Scientist: What is the target here, and what are we starting from?

Colleague: The target is a 4Fe-4S dicluster domain-containing protein from Methanocrinis, possibly one domain of it. Proteins of this family use cysteines to hold two iron-sulfur clusters. The binder is a nanobody, numbered here straight along its chain.

Target sequence: MIRVDPRLCIGCLSCSNVCPSQNILRTETAEERRIRWKRCREECDLCVELCPTEALTLVPIDESAPEPEVSFPLAGCRICGRRYAPEPMLRRVEAALPKSQTSEWVWDCPACRRRAEAERTTAETVAARRRRRV
Starting nanobody: QVQLQESGGGLVQAGGSLRLSCAASGTILFFALWGWYRQAPGKERELVASIILDRGPLYADSVKGRFTISRDNAKNTVYLQMNSLKPEDTAVYYCAVKDLLGPGPGPNPDYWGQGTQVTVSS

Folding the sequences together gives this model.
């Protein structure tokens, strides 16, 4: 079964996405993400190996122990206020970026990031066309 | 949204090497679970290699020591270097990604490539 260190877990769902037996349950509201690790009897360590913060450990099955569960409030998008990801997860992304890159975009939700990308591409196309017509 | 473009597949003799590439277009995927999967005829699709941020890589036992997954963050691209290829490596190879900062709650990858055929002759 899985033991979770809640001080290390960032709520990223890597473990849930790689579990072939679907033993890692995710529940999400507009405000909160919850993750629960069911007792797993499989000989498998994918969730442990792909945890970016090493929060998970395999331990012998203990039927008397409660199944681990963590909950995270979701951080709000700087642009639209929509809650989209746990703050510890966003800080881990910032830490992984090259120092030469800005990290402010990490705090924009996926929809707002896509909109900003589309607006930038359009502006660049318009500028290029103007240069050719002058 | 994101489109995955695979390249590098082909026919190779046993003992040879191939390098697969998967480039993502569109939104930059900085916190994503990248995976290479393969499906041989009549078999289920299986995870071959996976990587997330600077954690991993993870490999299936059947390819450990022969295959190397790597990621180029600047190009939004992942690679699979396949060395010492064997006839049992013959399969369609798929790139897949789960955007962990995306809105989807599901456990499956968000995006899949179309697949590239790898054929290893004896």
């Amino acid at each position: 079964m899985i033991r979770v260190d809640p001080r290390l877990c960032i709520g990223c769902l890597s473990c849930s996405n790689v579990c072939p037996s679907q033993n890692i349950l995710r529940t999400e509201t507009a405000e909160e993400r919850r993750i629960r690790w069911k007792r797993c009897r499989e000989e498998c360590d994918l969730c442990v190996e792909l945890c970016p913060t090493e929060a998970l450990t395999l331990v012998p099955i203990d039927e008397s122990a409660p199944e681990p569960e963590v909950s995270f409030p979701l951080a709000g998008c700087r642009i639209c206020g929509r809650r989209y990801a746990p703050e510890p997860m966003l800080r881990r992304v910032e830490a992984a970026l090259p120092k030469s890159q800005t990290s402010e975009w990490v705090w924009d939700c996926p929809a707002c990031r896509r909109r900003a990308e589309a607006e930038r591409t359009t502006a660049e196309t318009v500028a290029a066309r103007r240069r050719r017509r002058v | 949204q994101v489109q995955l473009q695979e390249s590098g597949g082909g026919l190779v003799q046993a003992g040879g090497s191939l390098r697969l590439s998967c480039a993502a277009s569109g939104t930059i995927l900085f916190f994503a679970l990248w995976g290479w999967y393969r499906q041989a005829p009549g078999k289920e699709r299986e995870l071959v290699a996976s990587i997330i941020l600077d954690r991993g890589p993870l490999y299936a036992d059947s390819v450990k020591g022969r295959f190397t997954i790597s990621r180029d963050n600047a190009k939004n691209t992942v690679y699979l270097q396949m060395n010492s290829l064997k006839p049992e490596d013959t399969a369609v190879y798929y790139c897949a990604v789960k955007d962990l900062l995306g809105p989807g709650p599901g456990p499956n990858p968000d995006y899949w490539g179309q697949g590239t055929q790898v054929t290893v002759s004896s």

Scientist: What does the site look like?

Colleague: It has a greasy centre, with the target's V18, L46, L50, M89, V93 and W105, and charge around it: E49, E54 and E117 are acidic, R92, R113 and R114 basic. CDR1 and CDR3 lie mostly on greasy residues, while CDR2 covers L50 and reaches the charged ones. Both the structures and the outcomes are computed by a structure prediction model; no experiment has tested them.

Scientist: The first step is R to V at position 55, in CDR2. What does R55 do beforehand?

Colleague: Its side chain hydrogen-bonds to the backbone of the target's C51, pairs with the acid E54 and lies against P52. With V55, the design is predicted to bind more weakly, so R55 stays. The model finds no reliable placement for the variant. Valine has no charge to offer E54, which probably matters.

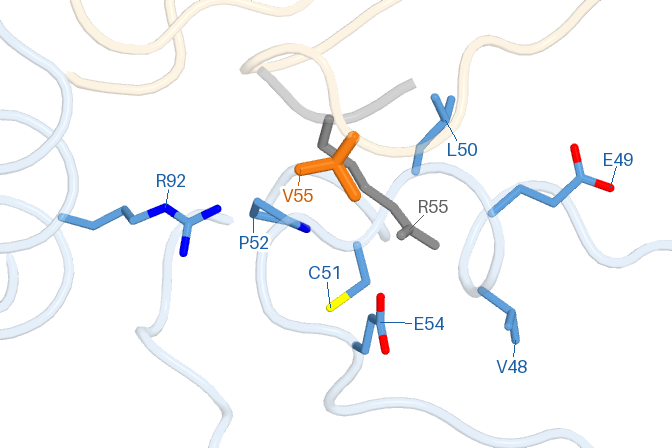
R55V in close-up, old side chain gray, new one orange, and target residues including C51, P52 and E54 blue. Dashes in these pictures mark polar contacts in a single prediction; the text follows the consensus of the predictions, so the two can differ.

Scientist: Next come two substitutions together: R to F at position 55 and P to S at position 103. Does P103 touch anything?

Colleague: Nothing steadily; it sits in CDR3, while R55 has the contacts just described. The pair is a far poorer predicted binder and is dropped. Again the placement is unreliable, so no new contacts can be read. Phenylalanine also lacks the charge for E54, but this step can't separate its effect from that of S103.

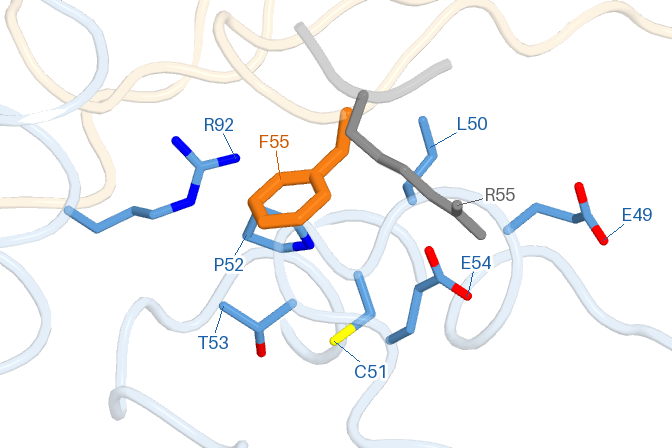
R55F laid onto the earlier design's pose, near the target's C51, P52 and E54.

Scientist: Then L to V at position 58, late in CDR2. What is L58 touching?

Colleague: The target's L46, E49 and L50. V58 brings a predicted gain, and it joins the parent sequence. It keeps all three contacts, while the backbone of the binder's G56 gains a hydrogen bond with E49 and F31 reaches R92. Perhaps the smaller side chain lets the loop settle closer.

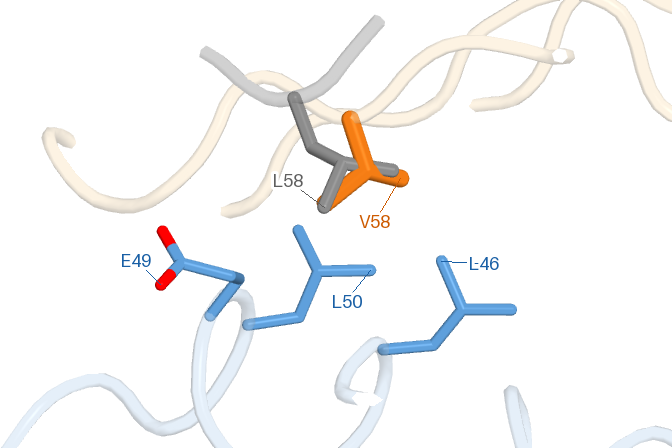
L58V beside the target's L46, E49 and L50.

Scientist: With V58 in place, the next step is L to Y at position 33, in CDR1. What surrounds L33?

Colleague: The target's N17, V18 and L50. Predicted affinity is much lower with Y33, so leucine stays. The variant has no dependable pose to inspect. Tyrosine is bulkier and more polar than leucine, which may suit this mostly greasy spot badly.

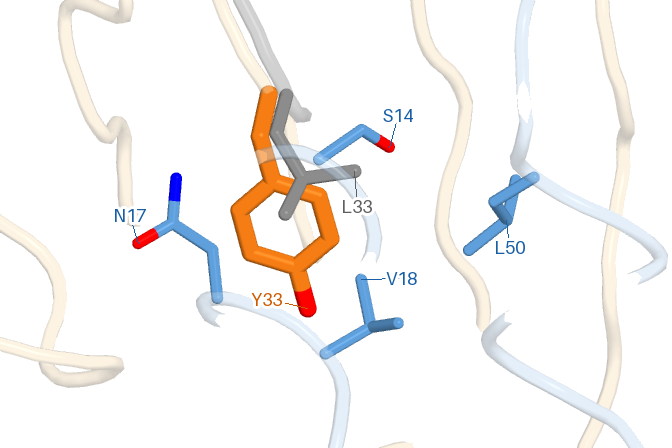
L33Y near the target's S14, N17, V18 and L50.

Scientist: Now two in CDR3: K to F at position 98 and L to P at position 101. What do the old residues do?

Colleague: K98 rests on the target's N17, and L101 on M89 and V93. Together the substitutions give a predicted loss, and the parent sequence is unchanged. F98 still reaches N17, but P101 only grazes M89 and R33, and the whole binder shifts. Proline offers less greasy surface than leucine, a possible cause, though the two changes can't be told apart.

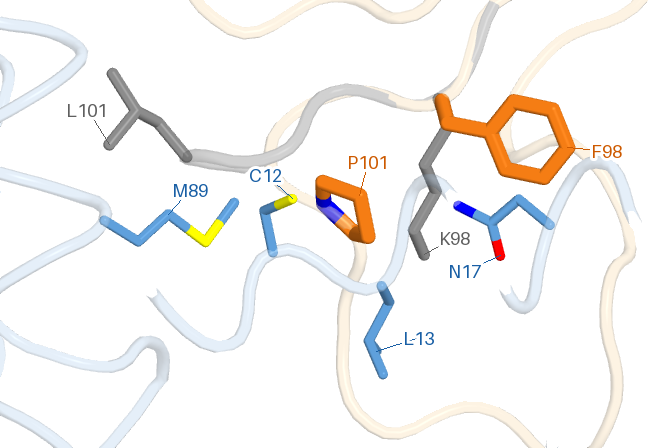
L101P and K98F, with the old binder laid onto the new pose, near the target's C12, L13, N17 and M89.

Scientist: What about G to D at position 104, further along CDR3?

Colleague: G104 has no lasting contact with the target. The D104 variant is a better predicted binder and becomes the parent sequence. Yet D104 touches nothing steadily either, and F31 even loses its contact with R92. The contacts don't explain the gain.

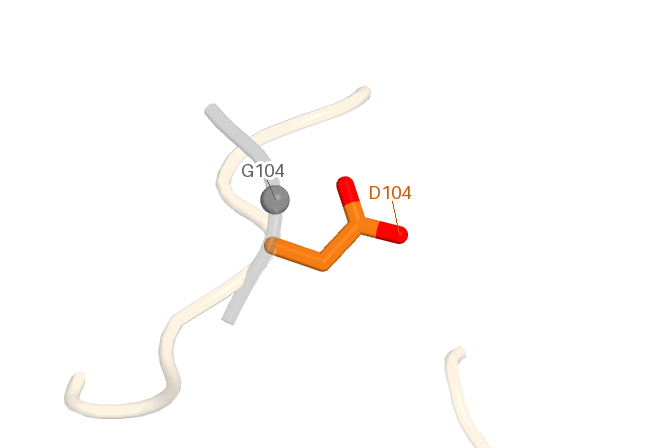
G104D, with no target residue close enough to be drawn.

Scientist: Next is another pair: F to M at position 30 in CDR1, and L to P at position 53 in CDR2. Where do they sit?

Colleague: F30 packs against the target's L97, while L53 only brushes P52 and R92. The double variant is predicted to bind more tightly, so both substitutions are carried forward. M30 covers L97, W105, V106 and R113, and P53 still just skims P52. Nearby, the R55 side chain now bonds to the backbone of V48 and E49 and pairs with the acid of E49. Methionine's flexible, greasy chain may help, but the pair can't be split.

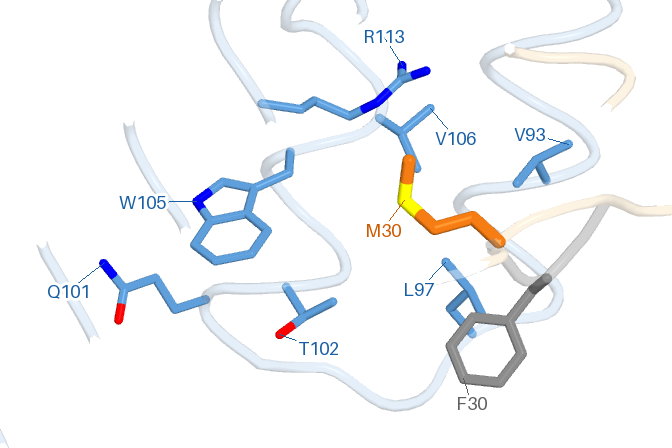
F30M near the target's L97, W105, V106 and R113.

Scientist: Position 98 returns with K to R. The charge is the same, so what changes?

Colleague: K98 packs on the target's N17. R98 makes for a far poorer predicted binder, and lysine remains. On paper the arginine does more: it keeps N17, adds L13, and its side chain hydrogen-bonds to the backbone of C12 and L13. But it also comes close to the target's R33, and that repulsion between like charges may be part of the cost. M30 loses V106 and R113 as well.

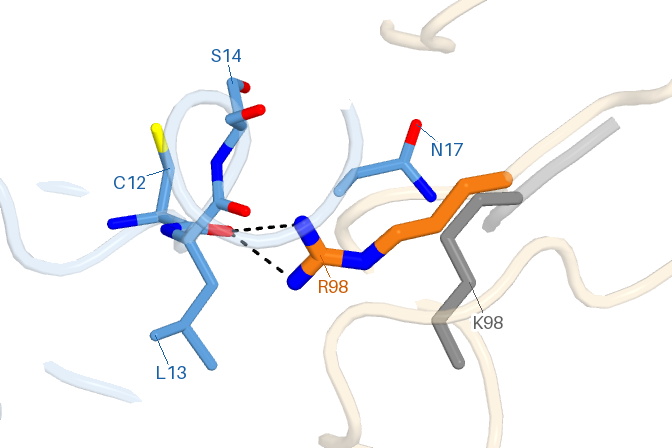
K98R near the target's C12, L13, S14 and N17.

Scientist: Then M to Q at position 30 together with K to L at position 98. What is at stake?

Colleague: M30's contacts with the target's L97, W105, V106 and R113, and K98's with N17. The outcome is a large predicted loss, and neither substitution is kept. Q30 holds on to L97 and W105 only; L98 still packs on N17. The pose shifts, and I28 lets go of W105. A polar glutamine probably fits this greasy patch less well than methionine, though L98 may share the blame.

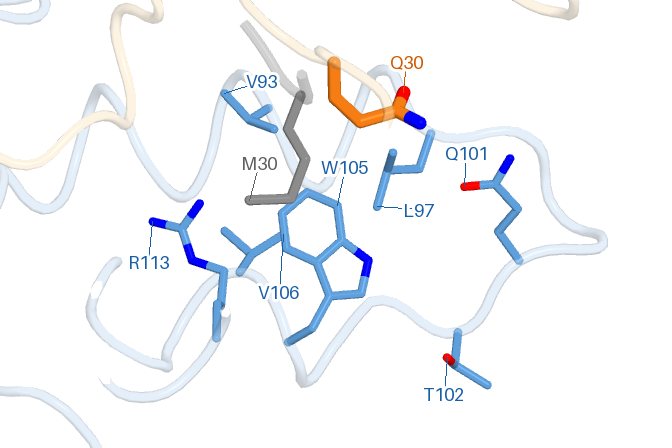
M30Q near the target's L97, W105, V106 and R113.

Scientist: A small one now, G to S at position 102 in CDR3. Does G102 matter to the interface?

Colleague: It lies lightly against the target's P110 and R113. Even so, the S102 variant is predicted to bind much more weakly, leaving the parent sequence as it was. S102 still brushes P110, but the neighbouring L101 loses its backbone hydrogen bond to R113, and M30 loses R113 too. Serine's extra bulk may disturb a tight stretch of loop.

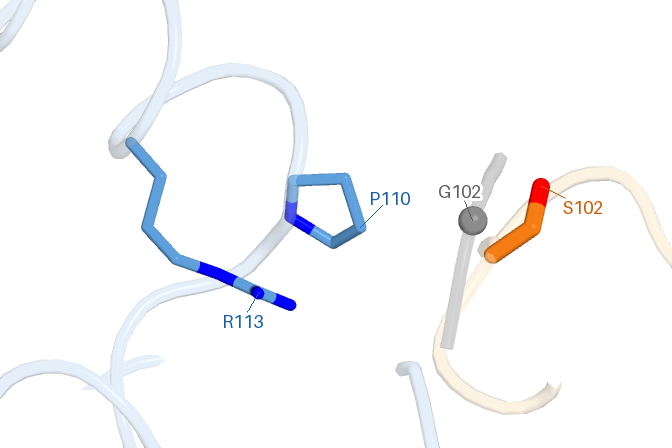
G102S near the target's P110 and R113.

Scientist: R to F at position 55 comes up again, this time alone. What does R55 hold in the current parent sequence?

Colleague: More than at the start: its side chain hydrogen-bonds to the backbone of the target's V48, E49 and C51, and it pairs with E49. With F55, predicted affinity falls sharply, and arginine stays. There is no trustworthy pose for the variant. Here nothing else changes, so the loss belongs to phenylalanine, which can't replace the positive charge.

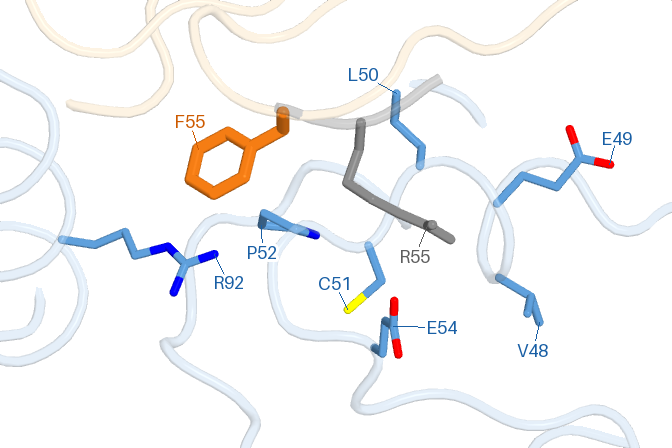
R55F near the target's V48, E49, C51 and E54.

Scientist: Would R to Y at position 55 behave differently, since tyrosine has a hydroxyl?

Colleague: It faces the same R55 contacts: the backbone of the target's V48, E49 and C51, and the charge of E49. The result is another large predicted loss, and the substitution is rejected. The model can't place this variant firmly either. A hydroxyl can hydrogen-bond but carries no positive charge, so charge again looks like the missing piece.

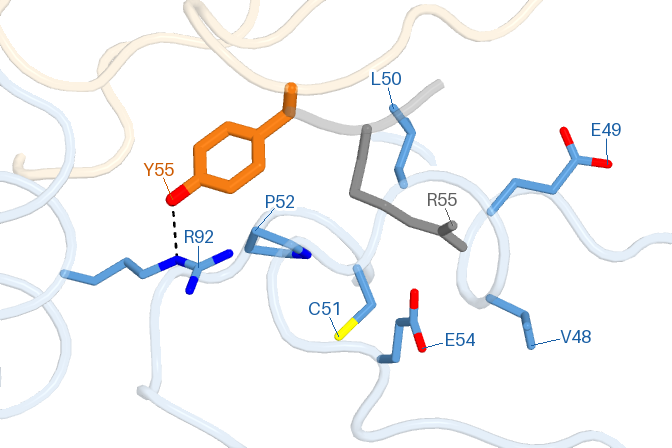
R55Y near the target's V48, E49, C51 and E54.

Scientist: Next, M to F at position 30 and L to F at position 101, together. What do the old residues touch?

Colleague: M30 covers the target's L97, W105, V106 and R113; L101 packs on M89 and V93, and its backbone bonds to R113. The double variant is a far poorer predicted binder, so M30 and L101 remain. The contacts are not lacking: F30 reaches M89, L90, V93 and P110, and F101 reaches C12, S14 and P52. But the pose shifts, and F31 loses C12, M89 and V93. Two added rings may crowd F31 out; which one weighs more is unknown.

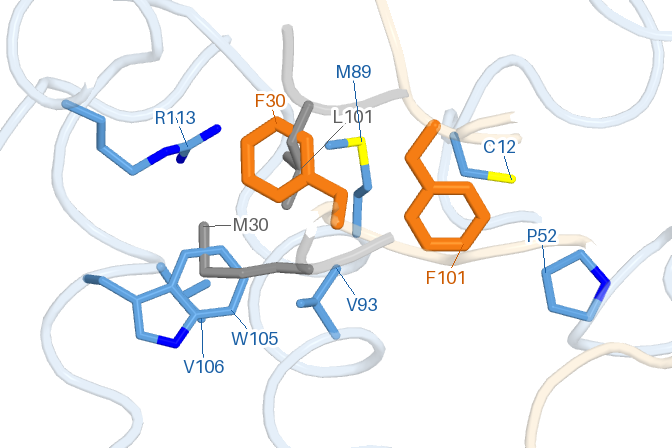
M30F and L101F near the target's C12, M89, V93 and W105.

Scientist: And L to N at position 101 with P to R at position 107, both in CDR3?

Colleague: L101 has the contacts just named, and P107 only skims the target's S16 and N17. Together they bring a steep predicted loss, and the parent sequence stands. R107 gains a salt bridge with E49, and N101 hydrogen-bonds to the C12 backbone, but N101 no longer packs on M89 and V93, and the binder moves. Swapping a greasy side chain for a polar one is a likely cost, though R107 may contribute.

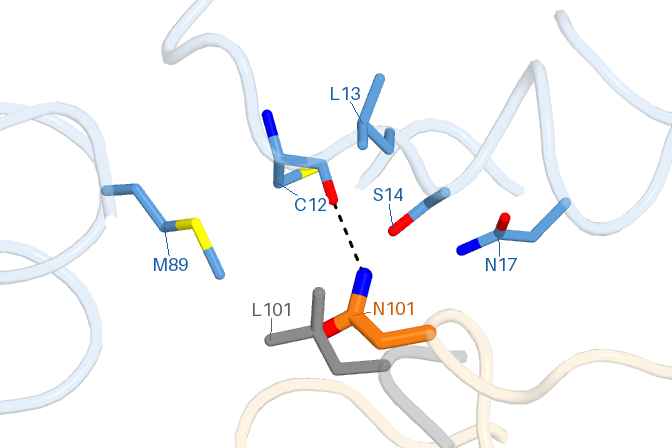
L101N, with the old binder laid onto the new pose, near the target's C12, N17 and M89.

Scientist: Back to CDR2: S to Y at position 50 and Y to F at position 59. What do they start with?

Colleague: S50 barely meets the target's L50, and Y59 has no steady contact. The pair is a better predicted binder and forms the new parent sequence. Y50 packs on V18 and L50, while F59 still touches nothing steadily. T27 gains a hydrogen bond to E117, though R55 loses its salt bridge with E49. The broad ring of Y50 plausibly covers more greasy surface, but F59's share is unknown.

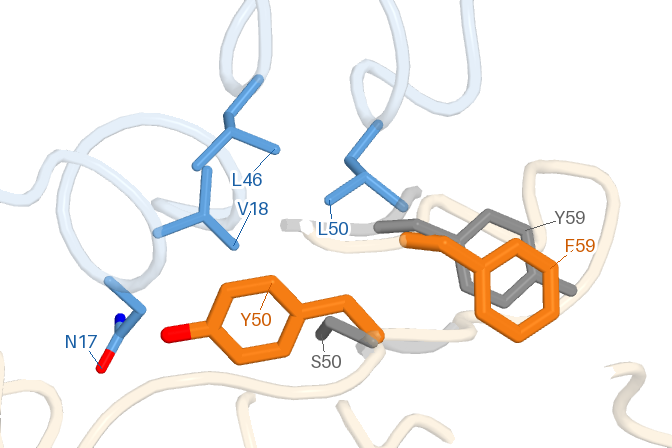
S50Y and Y59F near the target's N17, V18, L46 and L50.

Scientist: Then L to E at position 101 and P to S at position 105?

Colleague: L101 still packs on the target's M89 and V93, with its backbone bonded to R113; P105 packs on L13 and R26. The double variant is predicted to bind far more weakly and is set aside. E101 does form a salt bridge with R113, but it gives up M89 and V93, S105 only grazes N17, and the pose shifts. A charged side chain is probably a poor trade for a greasy one here, though S105 may also hurt.

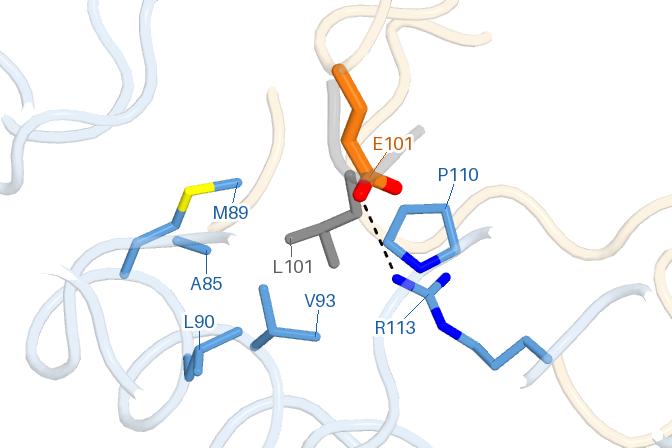
L101E near the target's M89, V93, P110 and R113.

Scientist: So which design is best overall?

Colleague: The one carrying Y50 and F59. Against the start it has M30, Y50, P53, V58, F59 and D104, and it is predicted to bind much more tightly, with a confident modelled interface.

Final nanobody: QVQLQESGGGLVQAGGSLRLSCAASGTILMFALWGWYRQAPGKERELVAYIIPDRGPVFADSVKGRFTISRDNAKNTVYLQMNSLKPEDTAVYYCAVKDLLGPDPGPNPDYWGQGTQVTVSS

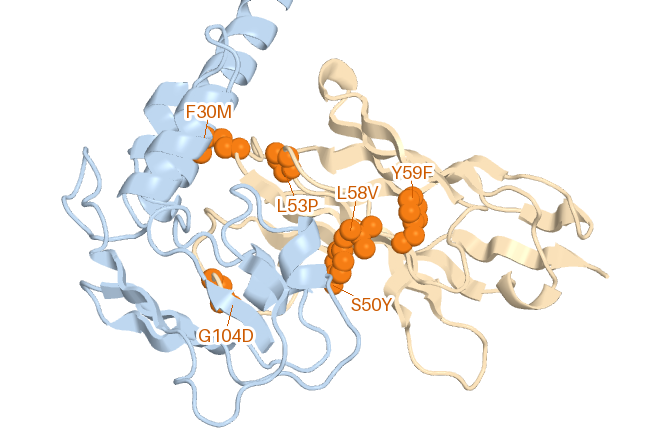
The whole final complex, target pale blue and binder pale orange, with side chains that differ from the start as orange spheres.

Scientist: What does this target want from a binder?

Colleague: The clearest preference is for arginine at position 55. V, F and Y all lose there, the last two also when tested alone, and only arginine can answer the acids E49 and E54 while bonding to the backbone around C51.

In CDR1, the predictions favour leucine at position 33, against V18, and disfavour tyrosine. At position 30 they favour a flexible greasy residue such as methionine, over L97 and W105; F and Q do worse, but always alongside another change.

In CDR2, compact valine suits position 58, against L46 and L50. An aromatic at position 50 looks useful over V18 and L50, with the doubt that it arrives with F59.

In CDR3, leucine at position 101 is favoured, against M89 and V93. P, F, N and E all lose there, each with a partner substitution, so the case is consistent but not isolated. Lysine is favoured at position 98, where arginine alone does much worse, and glycine at position 102, where even serine costs a lot. D104 helps for no visible reason.

What to avoid, then, is losing the positive charge facing E49 and E54, putting polar or charged groups over M89 and V93, and counting contacts as proof: several variants gain bonds and are still predicted to bind worse.